Design review of a minibinder against the CUB domain of blastula protease 10

The binder covered a surface made mostly of loops, with a few strand residues, on the CUB domain of blastula protease 10 from Paracentrotus lividus. Isoleucine, leucine and methionine side chains lay there among exposed backbone groups and several charged residues.

Target sequence: CGGSFGGTQGRVATPNYPNNYDNDLECVYVIEVEIGRRVELDFIDFVLEDETNCRWDSLSINLGDGIKIDMKMCGREYPAASLVSIGNNMELTLISDRSVTDRGFMADYRAI

Starting binder, 70 residues: HYRFTAADIQFLRSLVDVAADPELSAEEIEAVRDAQITYLELARQSRSPEVRELADRFEALLDEARRRAQ

Here is the predicted structure of the unmutated complex.
């Protein structure tokens, strides 16, 4: 699961979306666009197991370029605004634990 | 007008944490600000005092980092 994503636009989603993702996942999504451009990510849907500190299931988003800015998400709410990378790459890491899943996420990205 | 979800507020808090990180230079924090300029501008115009306060805090922390670099 996960993989390398490029080009000027694309879509990333949890495995099986819109069906539930599996337990015990670690999926790494590496998005890289042309040097000099940025990755703009827009969530279409997001539902992960909800927990106060996202200790069970989570999506972590690294905005790249050597700066350690992470966002860790779970539950049903997602940013309404676009997330924009610092440089030309962005990395998403989906982790699911041993139990309880939901339909996951789907997001569009584009080079800006 | 733009409505900030709980996830948006969490992201704003993460930006504040970056600006407060003593390991990051003013230039690195500035790069983060530049990437998120539209987002931060929207946050400054929010009807939510919490959202506006977070955006203001990011800017204050960046200003502090700039002063330390001089």
């Amino acid at each position: 699961c996960g993989g390398s994503f490029g080009g000027t636009q694309g879509r990333v989603a949890t495995p099986n979306y819109p069906n539930n993702y599996d337990n015990d996942l670690e999926c790494v999504y590496v998005i890289e666009v042309e040097i000099g451009r940025r990755v703009e990510l827009d969530f279409i849907d997001f539902v992960l197991e909800d927990e106060t500190n996202c200790r069970w299931d989570s999506l972590s988003i690294n905005l790249g370029d050597g700066i350690k800015i992470d966002m860790k998400m779970c539950g049903r709410e997602y940013p309404a605004a676009s997330l924009v990378s610092i440089g030309n790459n962005m990395e998403l890491t989906l982790i699911s634990d041993r139990s309880v899943t939901d339909r996951g996420f789907m997001a569009d990205y584009r080079a800006i | 007008h733009y409505r900030f979800t709980a996830a948006d507020i969490q992201f704003l808090r993460s930006l504040v944490d970056v600006a407060a990180d003593p390991e990051l230079s003013a230039e690195e924090i500035e790069a983060v600000r530049d990437a998120q300029i539209t987002y931060l501008e929207l946050a400054r115009q929010s009807r939510s005092p919490e959202v506006r306060e977070l955006a203001d805090r990011f800017e204050a922390l960046l200003d502090e980092a700039r002063r330390r670099a001089q």

The binder met this surface with its N-terminal loop and first two helices. All structures and outcomes here were computed rather than measured, with effects on binding judged from a model's assessment of the interface. Each step was compared with the parent, meaning the best design up to that point.

Step 1. V18I ranked about level with the parent and was not kept. In helix 1, binder Val18 rested against target Ile69, and isoleucine reached target Ile67 as well. The added hydrophobic contact brought no predicted benefit.

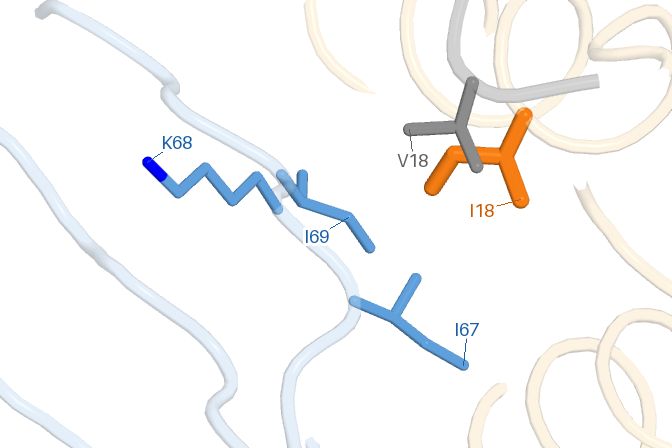
V18I is shown with the old side chain in gray, the new one in orange, and target Ile67, Lys68 and Ile69 in blue. Throughout, dashed lines are the polar contacts of just the one model drawn; only those that persist from model to model count as bonds in the text.

Step 2. D34W+A35L was computed to be unfavorable. In the parent's helix 2, Asp34 only grazed target Arg38, while Ala35 sat against target Arg38 and Ile86. The variant could not be placed reliably. Crowding where a methyl group had fitted is plausible, but either mutation could have been responsible.

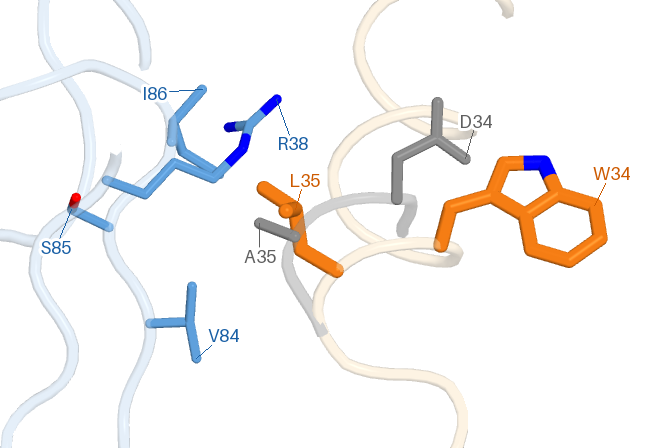
D34W+A35L is shown beside target Arg38, Val84, Ser85 and Ile86.

Step 3. V18Q+A35Y ranked worse. It put a polar amide where binder Val18 had met target Ile69, and a large ring where binder Ala35 had met target Arg38 and Ile86. Either could have spoiled the packing, though the new contacts were too uncertain to read.

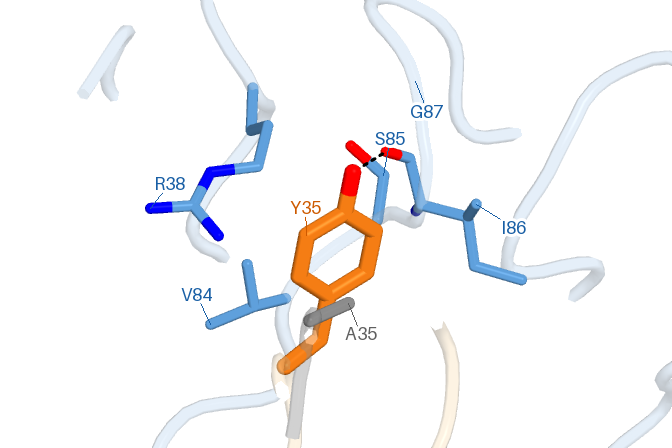
A35Y is shown with target Arg38 and Val84 through Gly87.

Step 4. Y2F raised predicted affinity and was carried forward. In the binder's N-terminal loop, phenylalanine kept the tyrosine's contact with target Ala80 and Ala81 but gave up its hydrogen bond to the Ala81 backbone. Binder Asp8 now bonded to that backbone and touched target Ala80, and binder Val32 reached target Ile69. Removing the hydroxyl may have let the aspartate settle against this target loop.

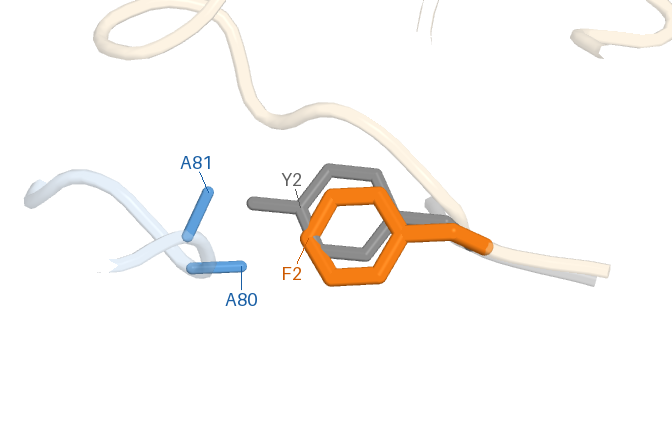
Y2F is shown next to target Ala80 and Ala81.

Step 5. L24Y+A31R ranked better and became the parent. Leu24, in a binder loop, had only brushed target Ile67, whereas tyrosine lay against it and hydrogen-bonded to the backbone of target Lys68. In helix 2, binder Ala31 had scarcely reached target Arg38 and Ile86, while arginine formed a salt bridge with target Asp65. Binder Val18 also gained contact with target Ile67. Both longer side chains found polar partners, and this step did not separate their effects.

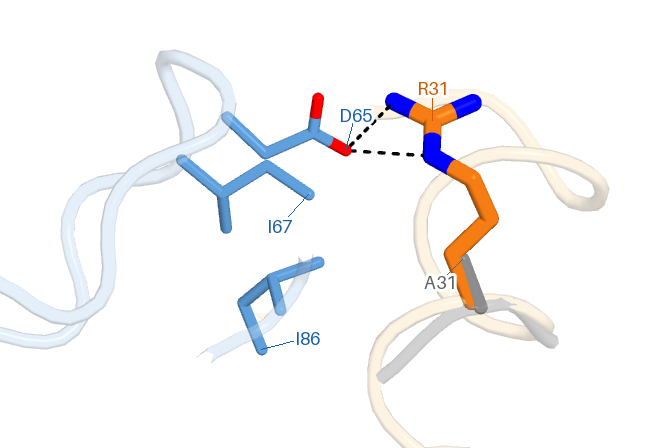
A31R is shown with target Asp65, Ile67 and Ile86.

Step 6. F11V left the ranking essentially unchanged and was not adopted. From helix 1, binder Phe11 spanned target Leu63, Ile69, Met71 and Leu83, of which valine retained Met71 and Leu83. Binder Tyr39 gained contact with target Leu83, perhaps offsetting the thinner cover over this hydrophobic patch.

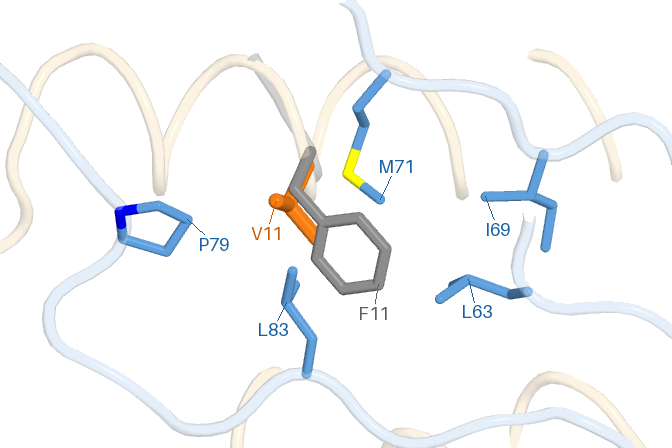
F11V is shown among target Leu63, Ile69, Met71, Pro79 and Leu83.

Step 7. With F11Y+Q36K, predicted affinity was far lower. Binder Phe11 had occupied the hydrophobic patch, and binder Gln36 in helix 2 had hydrogen-bonded to the backbone of target Val84. No dependable pose emerged for the variant. Burying a hydroxyl among nonpolar groups or replacing a neutral amide with a charge could each have been costly.

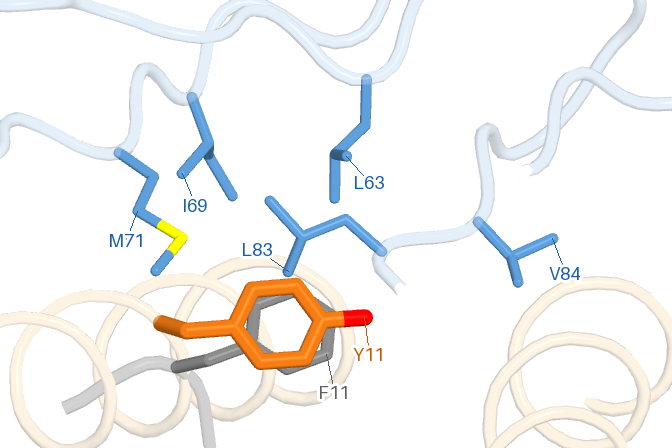
F11Y is shown with target Leu63, Ile69, Met71, Leu83 and Val84.

Step 8. R31A+V51L ranked worse. Alanine at binder position 31 lost the salt bridge to target Asp65 and only skimmed target Arg38 and Ile86. Binder position 51, in helix 3, made no lasting target contact as either residue. The lost polar contact was the likelier cause, although an effect of Leu51 on the binder's fold was not excluded.

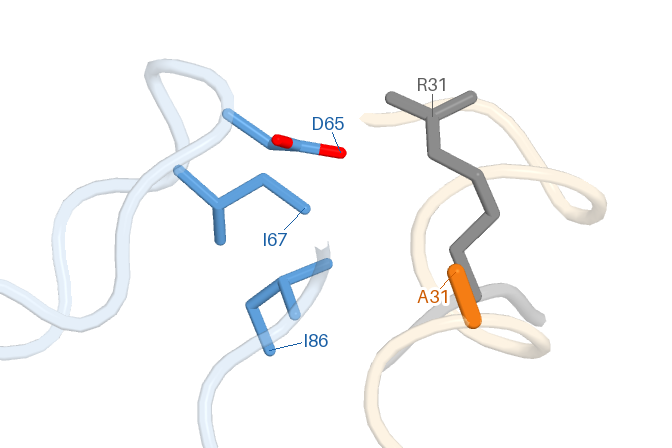
R31A is shown near target Asp65, Ile67 and Ile86.

Step 9. L15V+Q36R was computed to be strongly unfavorable. In helix 1, binder Val15 sat against target Ile69, which leucine had touched only lightly. Binder Arg36 bonded to the backbone of target Ser82 in place of glutamine's partner, Val84, and binder Ala35 lost contact with target Arg38. Together with step 7, this suggested that a long cation suited position 36 poorly, though neither replacement was tested alone.

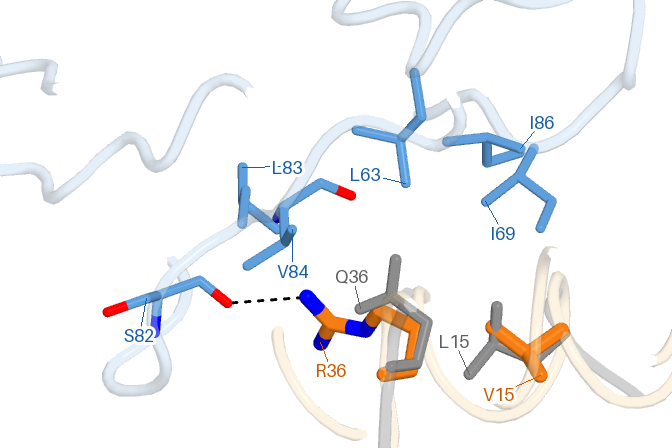
L15V+Q36R is shown with target Leu63, Ile69, Ser82, Leu83, Val84 and Ile86.

Step 10. T5F lowered predicted affinity. Binder Thr5, in the N-terminal loop, had hydrogen-bonded to the backbone of target Tyr78. Phenylalanine, lacking a hydroxyl, leaned on target Glu77 instead. Binder Ala7 came away from target Tyr78 and Pro79, and binder Asp8 from Pro79. The ring apparently shifted the start of helix 1, and a new bond from binder Ser14 to the backbone of target Lys68 did not compensate.

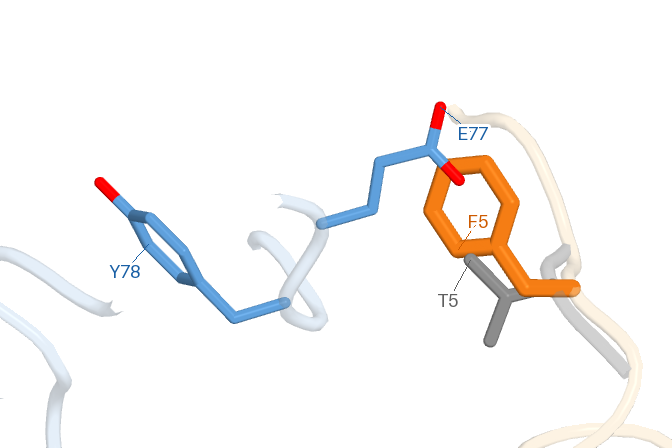
T5F is shown by target Glu77 and Tyr78, with the old binder overlaid on the new pose.

Step 11. A7Y+D8W ranked worse. In helix 1, binder position 7 exchanged target Tyr78 and Pro79 for Met73. Binder Trp8 lay against target Met71, Pro79 and Leu83 but lacked aspartate's hydrogen bonds to the backbone of target Ala80 and Ala81. Binder Phe2, Thr5 and Phe11 also lost their respective contacts with target Ala80, Tyr78 and Leu83. The large rings seemed to gain packing at the expense of the surrounding fit.

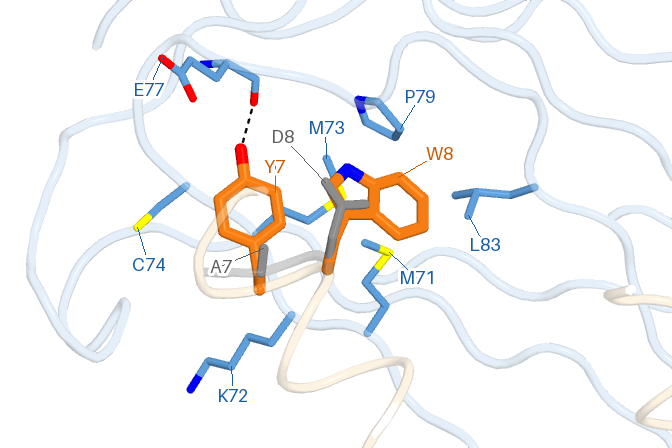
A7Y+D8W is shown with target Met71, Met73, Glu77, Pro79 and Leu83, with the old binder overlaid on the new pose.

Step 12. A6S+Y39L ranked far better, and both mutations were carried forward. At the start of helix 1, binder Ala6 had bonded to target Glu77 through its backbone. Serine also hydrogen-bonded to Glu77 and brought a hydroxyl well suited to a carboxylate. In helix 2, binder Leu39 hardly reached target Ala81, on which tyrosine had rested. The gain could have come from the serine, from removing the tyrosine, or from both.

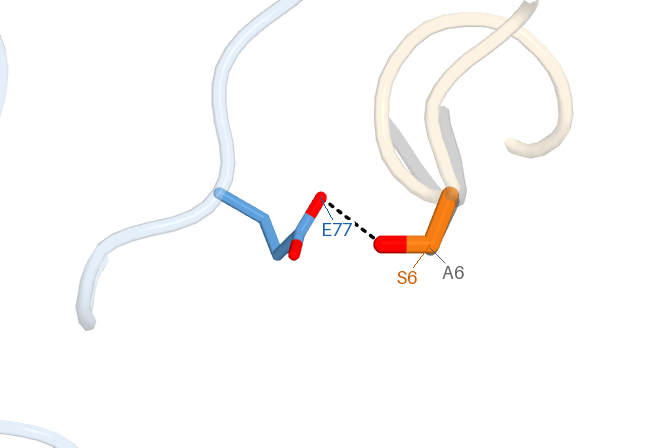
A6S is shown beside target Glu77.

Step 13. V32I was computed to be neutral, so the parent stood. Either residue at this helix 2 position nestled against target Ile67, Ile69 and Ile86. The extra carbon found no new partner, and binder Val18 lost contact with target Ile67.

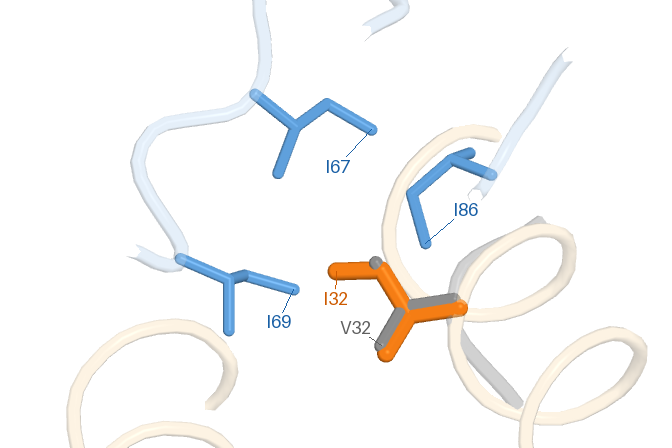
V32I is shown among target Ile67, Ile69 and Ile86.

Step 14. D8E made predicted affinity far lower. Binder Glu8 still touched target Pro79 and bonded to the backbone of target Ala80 and Ala81, losing only aspartate's packing against Ala80. So small a change in contacts did not explain so large a drop. The longer side chain may have needed a strained conformation to make the same bonds.

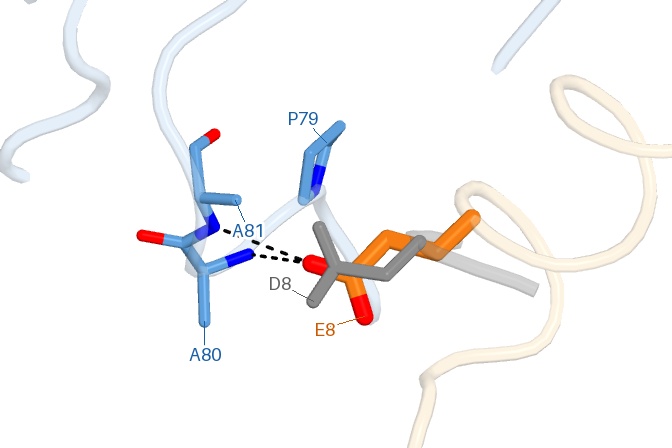
D8E is shown with target Pro79, Ala80 and Ala81.

Step 15. L39F made no appreciable difference to the ranking, and leucine stayed. The ring restored the binder's contact with target Ala81, which therefore seemed to matter little. It also argued against the removal of an aromatic ring as the source of the gain in step 12.

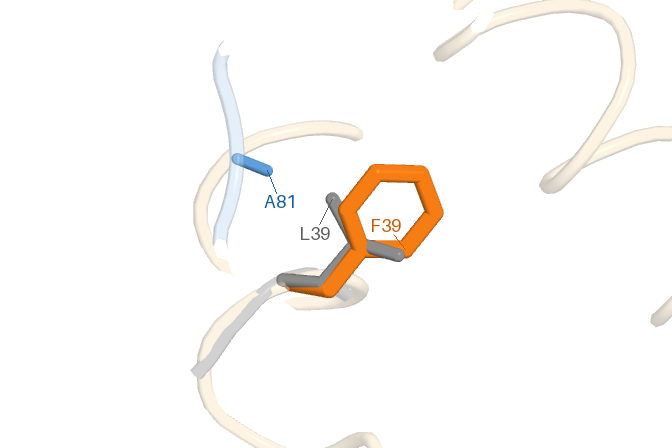
L39F is shown next to target Ala81.

Step 16. R31N ranked on a par with the parent and was not kept. Binder Asn31 traded the salt bridge with target Asp65 for a hydrogen bond to target Arg38, and binder Gln10 gained contact with target Met71. A polar contact with either target residue apparently served at position 31, without any need for a positive charge.

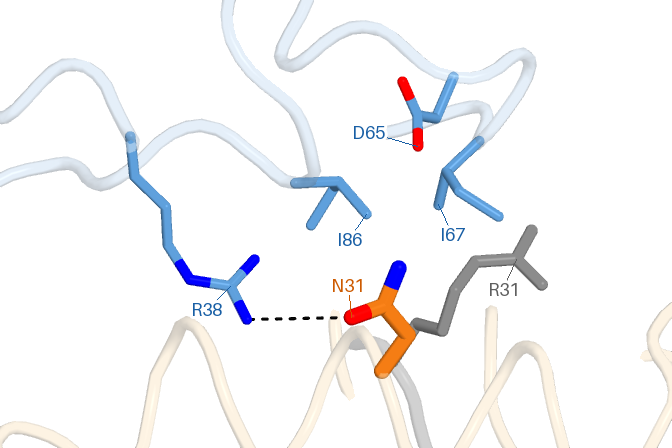
R31N is shown with target Arg38, Asp65, Ile67 and Ile86.

Step 17. A7V left predicted affinity about the same, and alanine was retained. Binder Val7 kept contact with target Tyr78 and Pro79 and added target Met73 and Glu77. There seemed to be room for a small branched side chain, but no reward for filling it.

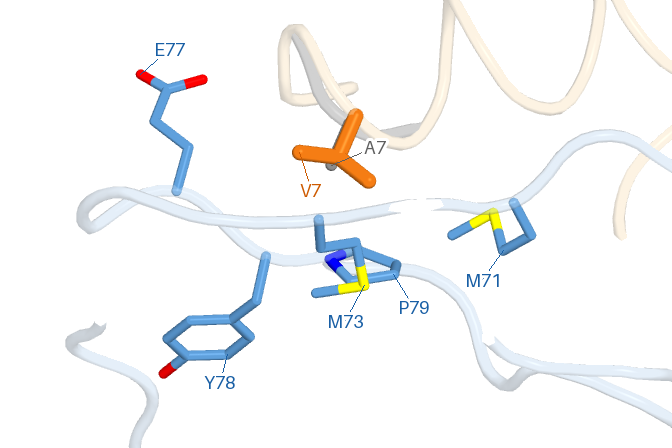
A7V is shown among target Met71, Met73, Glu77, Tyr78 and Pro79.

Step 18. A7G+A35L ranked far worse. Glycine removed the methyl group that binder Ala7 had set against target Tyr78 and Pro79, and may have loosened helix 1. Binder Leu35 again added bulk where alanine had faced target Arg38 and Ile86. The modelled complex was too uncertain to confirm either explanation.

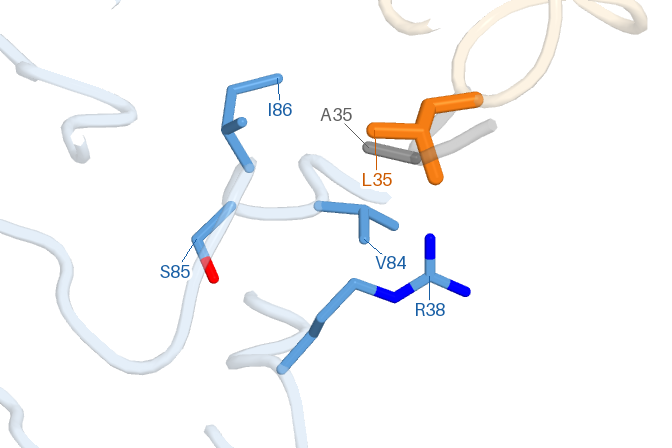
A35L is shown beside target Arg38, Val84, Ser85 and Ile86.

Step 19. Y24F+R31A was computed to be unfavorable. Binder Phe24 stayed against target Ile67 but lost the bond to the backbone of target Lys68, and binder Ala31 gave up the salt bridge to target Asp65. Target Ile67 gained contact with binder Glu28 and lost it with binder Val18. Since R31A also featured in the decline at step 8, the value of the tyrosine hydroxyl remained unresolved.

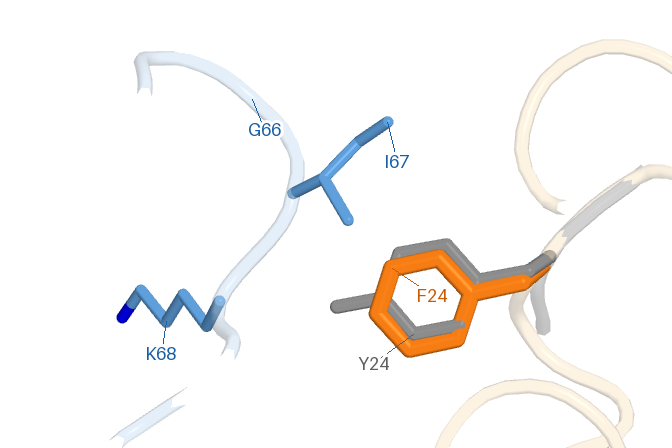
Y24F is shown with target Gly66, Ile67 and Lys68.

The best design overall was the parent established at step 12, carrying Y2F+A6S+L24Y+A31R+Y39L. It ranked far better than the start, and its interface was predicted with confidence.

Final binder: HFRFTSADIQFLRSLVDVAADPEYSAEEIERVRDAQITLLELARQSRSPEVRELADRFEALLDEARRRAQ

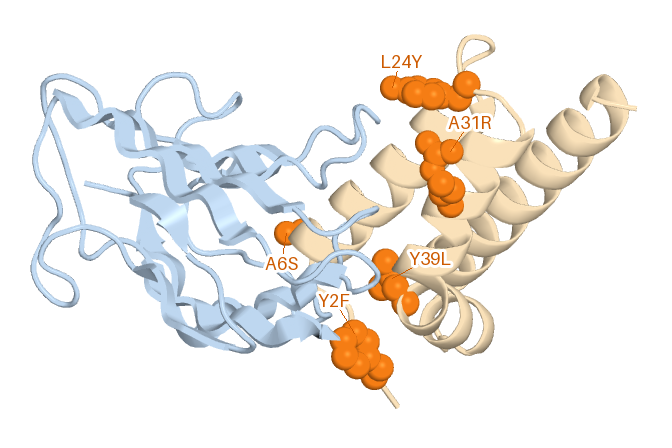
The final complex is shown with the target in pale blue, the binder in pale orange, and side chains that differ from the start as orange spheres.

For this target, the predictions favored a hydrophobic center bordered by hydrogen bonds to exposed backbone. Binder Phe11, Leu15, Val18, Tyr24 and Val32 covered the nonpolar patch around target Ile67, Ile69, Met71 and Leu83. Valine was tolerated at binder position 11, and isoleucine added nothing at 18 or 32. The backbone bonds came from binder Thr5, Asp8, Gln10, Ser14, Tyr24 and Gln36, with single mutations giving the clearest support for keeping Thr5 and especially Asp8.

Elsewhere on the binder, the predictions favored phenylalanine over tyrosine at 2, alanine or valine at 7, arginine or asparagine at 31, and serine at 6 together with leucine or phenylalanine at 39. They disfavored a ring at 5 and longer side chains at 8. On the weaker evidence of paired mutations, they also argued against bulk in place of Ala35, a positive charge at 36, tyrosine at 11, and glycine or tyrosine at 7.